Side-chain changes in a minibinder against a Bacillota DUF86 domain-containing protein

The starting design is a 71-residue minibinder that lays its first and third helices against a DUF86 domain-containing protein from Bacillota.

Target: MVNKDVITRRLSNLEEYYHDLANIQNDITSDQLFNDKIKRRYIERTLQMAIESCLDIAGHIISYSGFREPISNQDTFQILIEENIVDSHLGERLKKMAKFRNIIVHDYAIIDPEIVHSIVKNNISDLREFSIIIKKTYLD

Starting binder: MSEIERMIQQFIDIAEIFLGPKNKENFIEAAKAVLDYDDADDDDDDGGDGEERIRRIRRALIRIFQALLSQ

On binder helix 1, Phe11 and Ile14 meet target Ile115, Ile17 lies against Lys96, Lys99 and Ile103, and Phe18 reaches Lys96, Met97, Phe100 and Ile119. On helix 3, Ile62, Phe65 and Leu69 cover the target between Asp112 and Asn122, and Gln66 hydrogen-bonds to Ser118. All structures and outcomes here are computed, with no experimental confirmation. Each mutant changes the binder and is compared with the parent sequence, the best so far.

Ile17Leu, Phe18Gln and Leu69Phe are predicted to destabilize the complex greatly. The mutant cannot be placed reliably, so its contacts are unknown. One plausible cost is putting a polar amide where the Phe18 ring covered target Phe100 and Ile119.

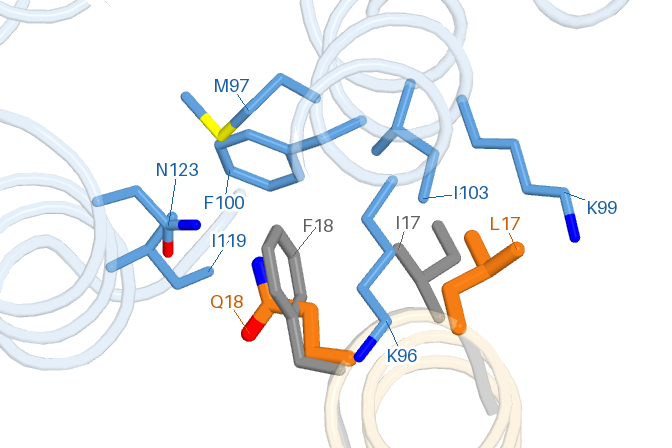
Phe18Gln and Ile17Leu overlaid on the parent's pose near target Lys96, Phe100 and Ile103, with old side chains gray, new ones orange and target residues blue. Throughout, dashed lines are the polar contacts of just the one model drawn; a bond that most other predictions lack is treated as absent in the text.

With Asp13Ser, Ile14Gln and Arg58His, predicted binding is much weaker, and the placement is again uncertain. Asp13 had no lasting contact and Arg58 only grazed target Asp112, so suspicion falls on replacing the hydrocarbon of Ile14 beside target Ile115.

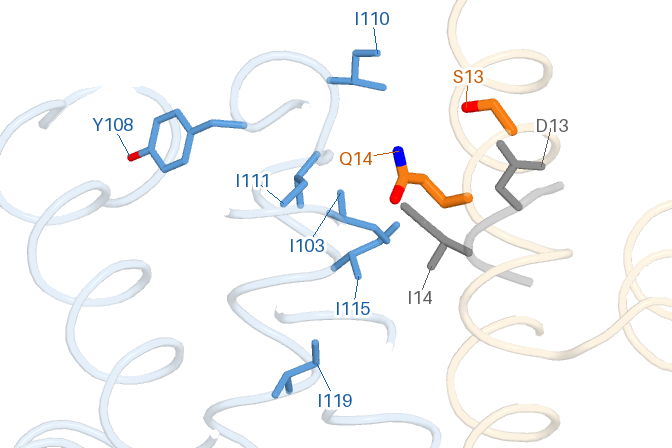
Ile14Gln and Asp13Ser near target Ile103, Ile111 and Ile115.

Gln10Asp, Asp13Ser and Arg63Met reduce predicted affinity and leave no dependable model. Of the old residues only Gln10 reached the target, brushing Ala109 and Ile110. A carboxylate may suit that nonpolar loop poorly, but the contacts explain little.

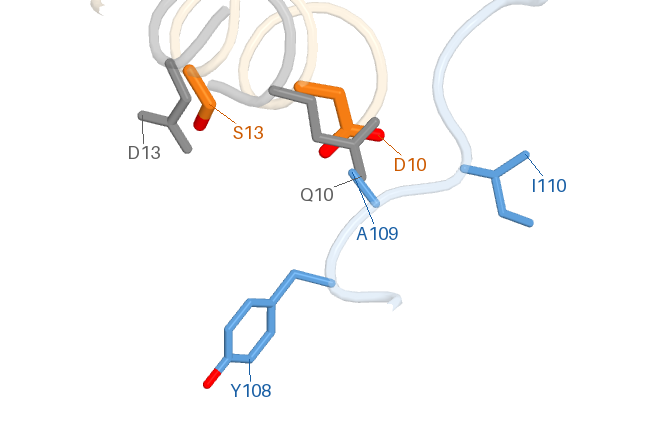
Gln10Asp and Asp13Ser beside target Tyr108, Ala109 and Ile110.

The combination Gln10Phe, Phe65Trp and Leu69Met is disfavored by the calculation. Its binding mode is unresolved. Larger rings might crowd the target's Ala109 loop or the Ile115 and Ile119 surface where Phe65 sat.

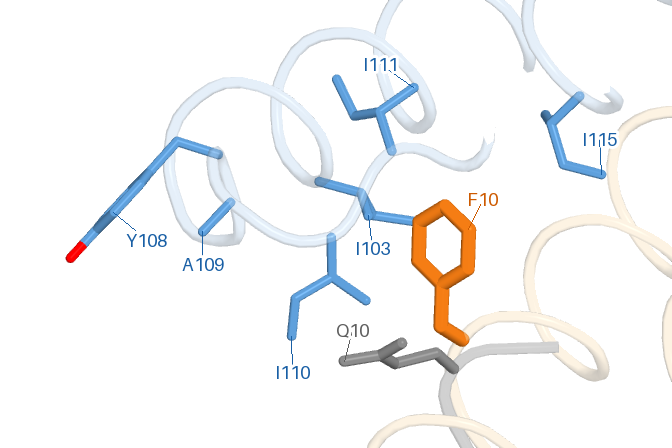
Gln10Phe near target Ala109, Ile110 and Ile111.

For Phe11Leu, Arg63His and Leu69Ile, predicted binding is essentially unchanged, so the parent stays. Leu11 still meets target Ile115, His63 remains out of contact, and Ile69 keeps Ser118 while trading Asn122 for Ile119. These hydrophobic swaps apparently preserve enough of the fit.

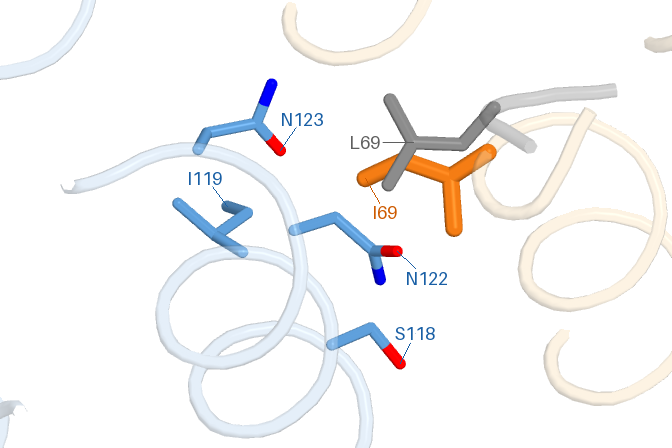
Leu69Ile among target Ser118, Ile119 and Asn122.

Arg58Asp, Arg63Met and Leu69Ser weaken predicted binding, with no trustworthy arrangement emerging. Asp58 could repel the nearby target Asp112, while serine offers little of the bulk that Leu69 laid against Ser118 and Asn122.

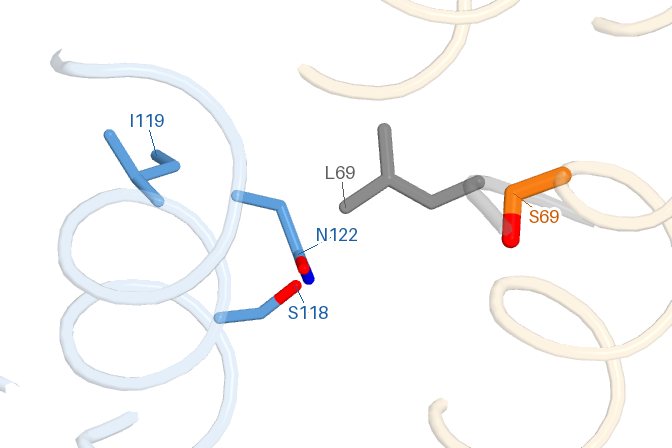
Leu69Ser near target Ser118, Ile119 and Asn122.

Asp13Gln, Ala15Gly and Ile62Leu are predicted to stabilize the complex, and this mutant becomes the parent. Gln13, longer and uncharged, reaches target Ile103, while position 15 stays off the interface. Leu62 retains Glu114 but gives up Asp112 and Ile115. Elsewhere, binder Gln10 hydrogen-bonds to the Asp112 backbone, Ile14 and Leu69 gain Ile119, and Phe65 loosens from Ile115. The benefit may come from this overall resettling.

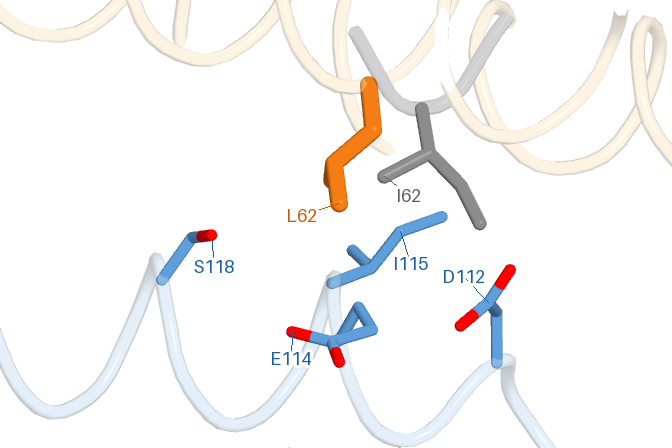
Ile62Leu near target Asp112, Glu114 and Ile115.

With Gln10Val, Phe65Tyr and Gln66Phe, predicted affinity increases, and all three are carried forward. Val10 loses the backbone hydrogen bond and only skims target Asp107, Ile110 and Ile111, while Tyr65 lightly touches Ile115. Phe66 exchanges the Ser118 hydrogen bond for a ring against Glu114 and Ser118. Binder Phe11, Ile14 and Ile17 gain Asp112, Ile103 and Phe100 respectively, though some other contacts lapse. Better nonpolar coverage may outweigh the lost hydrogen bonds.

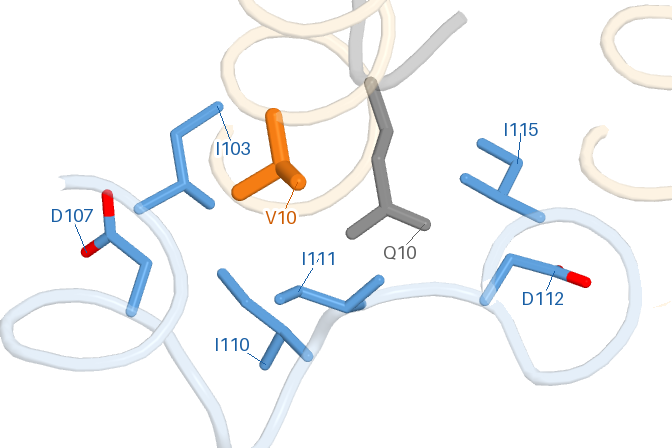
Gln10Val beside target Asp107, Ile110 and Ile111.

Arg6Asn, Ile14Pro and Arg58Leu are strongly disfavored by the calculation, which cannot settle on a placement. In the parent, Ile14 spans target Phe100, Ile103 and Ile115, and Arg58 rests on target Phe34 while forming a salt bridge with Asp112. Proline probably distorts helix 1, and leucine cannot pair charges.

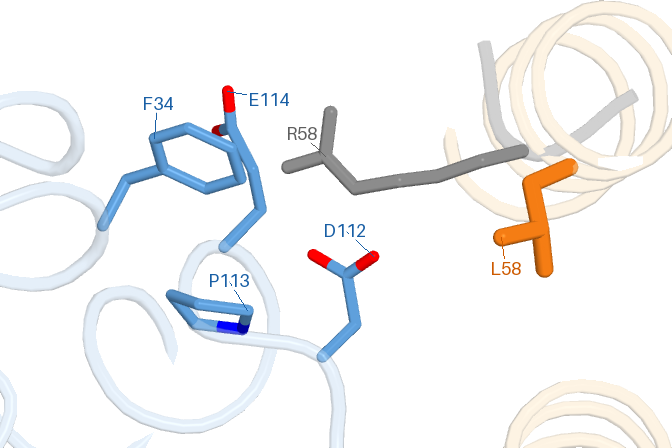
Arg58Leu overlaid on the parent's pose near target Phe34 and Asp112.

After Arg6Ile, Phe18Leu and Leu62Val, predicted affinity decreases sharply. The geometry is uncertain, but leucine may fill less of the space Phe18 occupied at target Phe100 and Ile119. Position 62, beside Asp112 and Glu114, shrinks too.

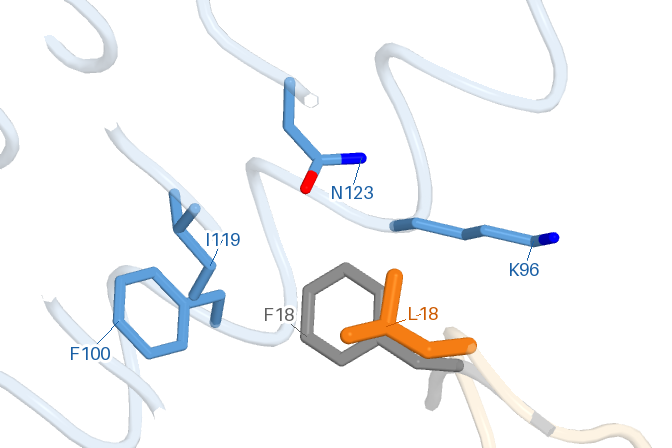
Phe18Leu overlaid on the parent's pose near target Phe100 and Ile119.

Arg6Trp, Ile17Glu and Arg58Ala make predicted binding far weaker and yield no reliable model. Although target Lys96 and Lys99 flank position 17, so do Phe100 and Ile103, which likely suit hydrocarbon better than glutamate. Ala58 also removes the charge facing Asp112.

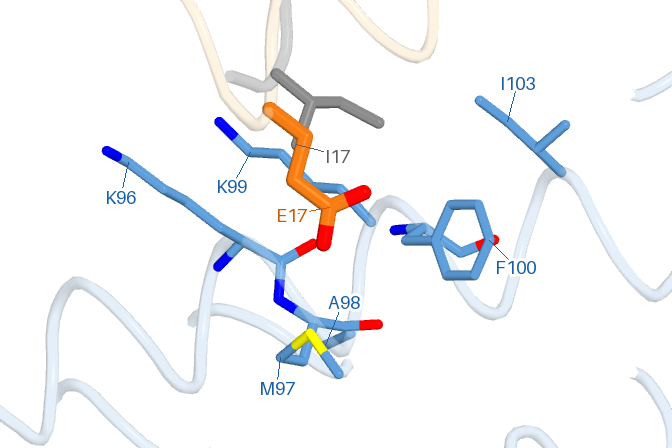
Ile17Glu overlaid on the parent's pose among target Lys96, Lys99, Phe100 and Ile103.

For Arg6Tyr, Leu62Val and Phe66Val, predicted binding is reduced. Tyr6 hydrogen-bonds to target Asp107 and touches Ile110, where Arg6 had no stable contact, and Val62 keeps Asp112 and Glu114. However, Val66 loses Ser118, binder Ile14 leaves Phe100, and the Arg58 salt bridge breaks. The new loop contacts seem insufficient compensation.

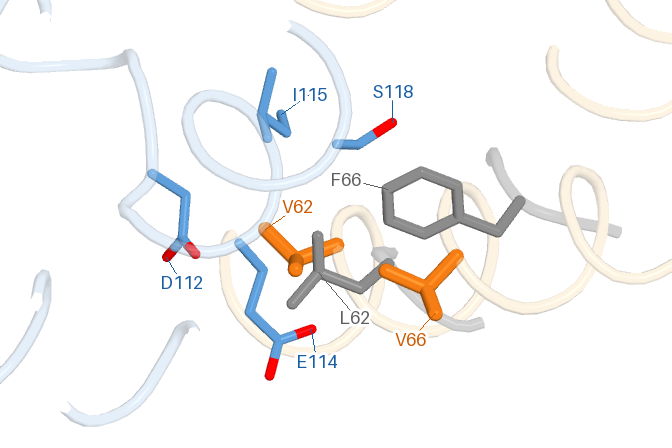
Leu62Val and Phe66Val near target Asp112, Glu114 and Ser118.

Val10Ala, Ile17Val and Arg58Met are predicted to destabilize the complex severely, and the binder's position is undetermined. The first two trim side chains facing the target's Ile110 loop and Phe100 patch. Methionine approximates arginine's reach but lacks its charge for Asp112. Any of these could contribute.

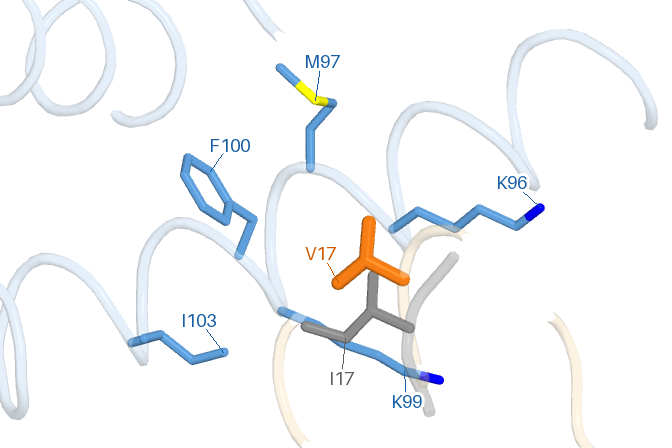
Ile17Val overlaid on the parent's pose near target Lys99, Phe100 and Ile103.

With Phe11Leu, Gln13Leu and Phe18Leu, predicted affinity falls steeply and no credible placement remains. The old residues met target Asp112 and Ile115, Ile103, and Phe100 and Ile119 respectively. Leu11 was tolerated in an earlier background, whereas both Leu18 mutants fare badly, pointing tentatively to the ring at 18.

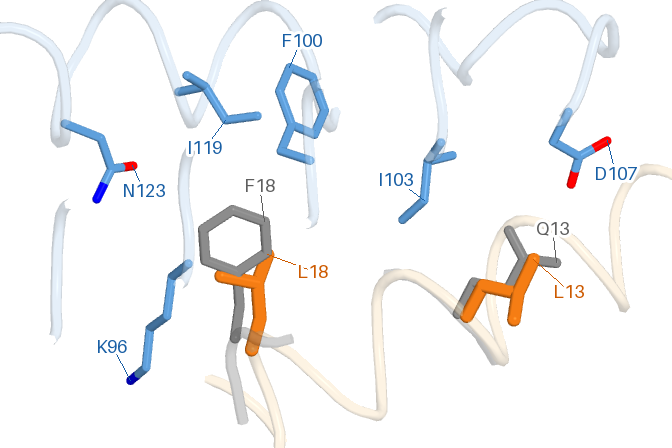
Phe18Leu and Gln13Leu near target Phe100, Ile103 and Ile119.

Asp41His, Glu51Ala and Ile54Lys are favored by the calculation, giving a new parent. None of these positions, on helices 2 and 3, holds a target contact before or after, and binder Ile17 even loses Phe100. The contacts do not explain the gain, though reducing the binder's negative charge might matter.

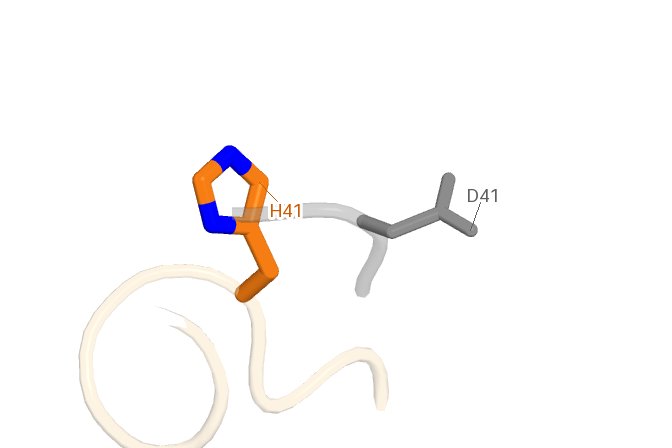
Asp41His with the old binder overlaid on the new pose and no target residue close enough to draw.

Asp46Ser, Gly48Ala and Arg53Gln leave predicted binding about the same and are not kept. These sites, in the loop before helix 3 and early in that helix, remain clear of the target, consistent with their having little effect.

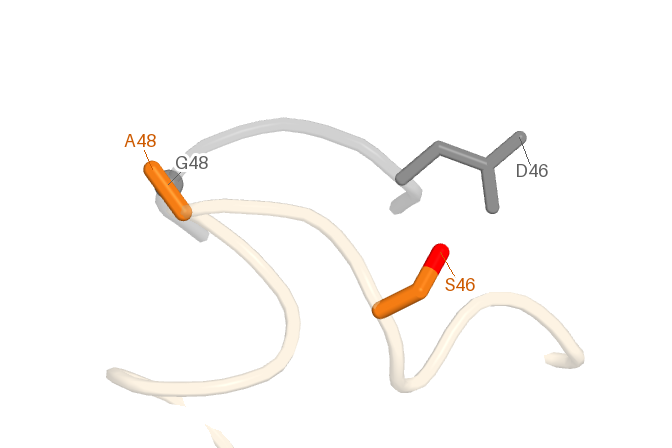
Asp46Ser and Gly48Ala with the old binder overlaid on the new pose and no target residue within drawing range.

With Arg6Tyr, Arg58Met and Phe66Gln, predicted binding is greatly reduced. Arg6, which in this parent hydrogen-bonds to the backbone of target Tyr108, gives way to a tyrosine meeting Asp107 and Ile110. Met58 loses Phe34 and the Asp112 salt bridge, and Gln66 merely grazes Ser118 where the ring covered Glu114, Ile115 and Ser118. The binder shifts and Gln13 leaves Ile103, suggesting that the replaced side chains helped hold it in register.

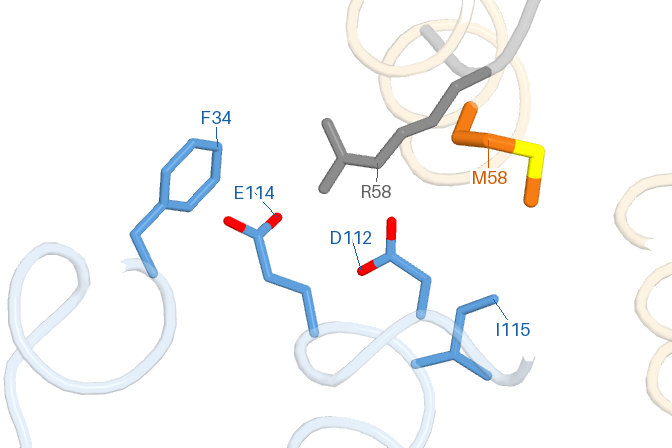
Arg58Met near target Phe34, Asp112 and Ile115.

The best design overall carries Gln10Val, Asp13Gln, Ala15Gly, Asp41His, Glu51Ala, Ile54Lys, Ile62Leu, Phe65Tyr and Gln66Phe. Its interface is confidently modelled, and its predicted binding is far stronger than that of the starting design.

Final binder: MSEIERMIQVFIQIGEIFLGPKNKENFIEAAKAVLDYDDAHDDDDDGGDGAERKRRIRRALLRIYFALLSQ

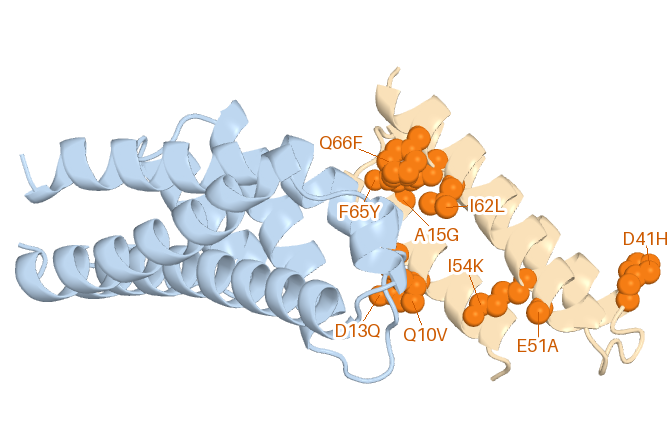
The whole final complex, with the target pale blue, the binder pale orange and side chains that differ from the start as orange spheres.

Because changes always came in groups, individual preferences are inferences. On helix 1, the predictions favor isoleucine at 14 and 17 and phenylalanine at 18, covering the target's hydrophobic Phe100, Ile103, Ile115 and Ile119. Around them, they favor Gln13 against Ile103, and Arg6 and a compact Val10 along the Tyr108 loop.

On helix 3, they favor Arg58 against target Phe34 and Asp112, with binder Arg59 forming another salt bridge to Glu114. Leu62, Tyr65 and Phe66 cover the surface from Asp112 to Ser118. Positions 11 and 69 show some tolerance for leucine and isoleucine respectively. The predictions argue against polar, smaller or helix-breaking residues at 14, 17 and 18, against losing the ring at 66, and against replacing Arg58, since every mutant that does so is disfavored.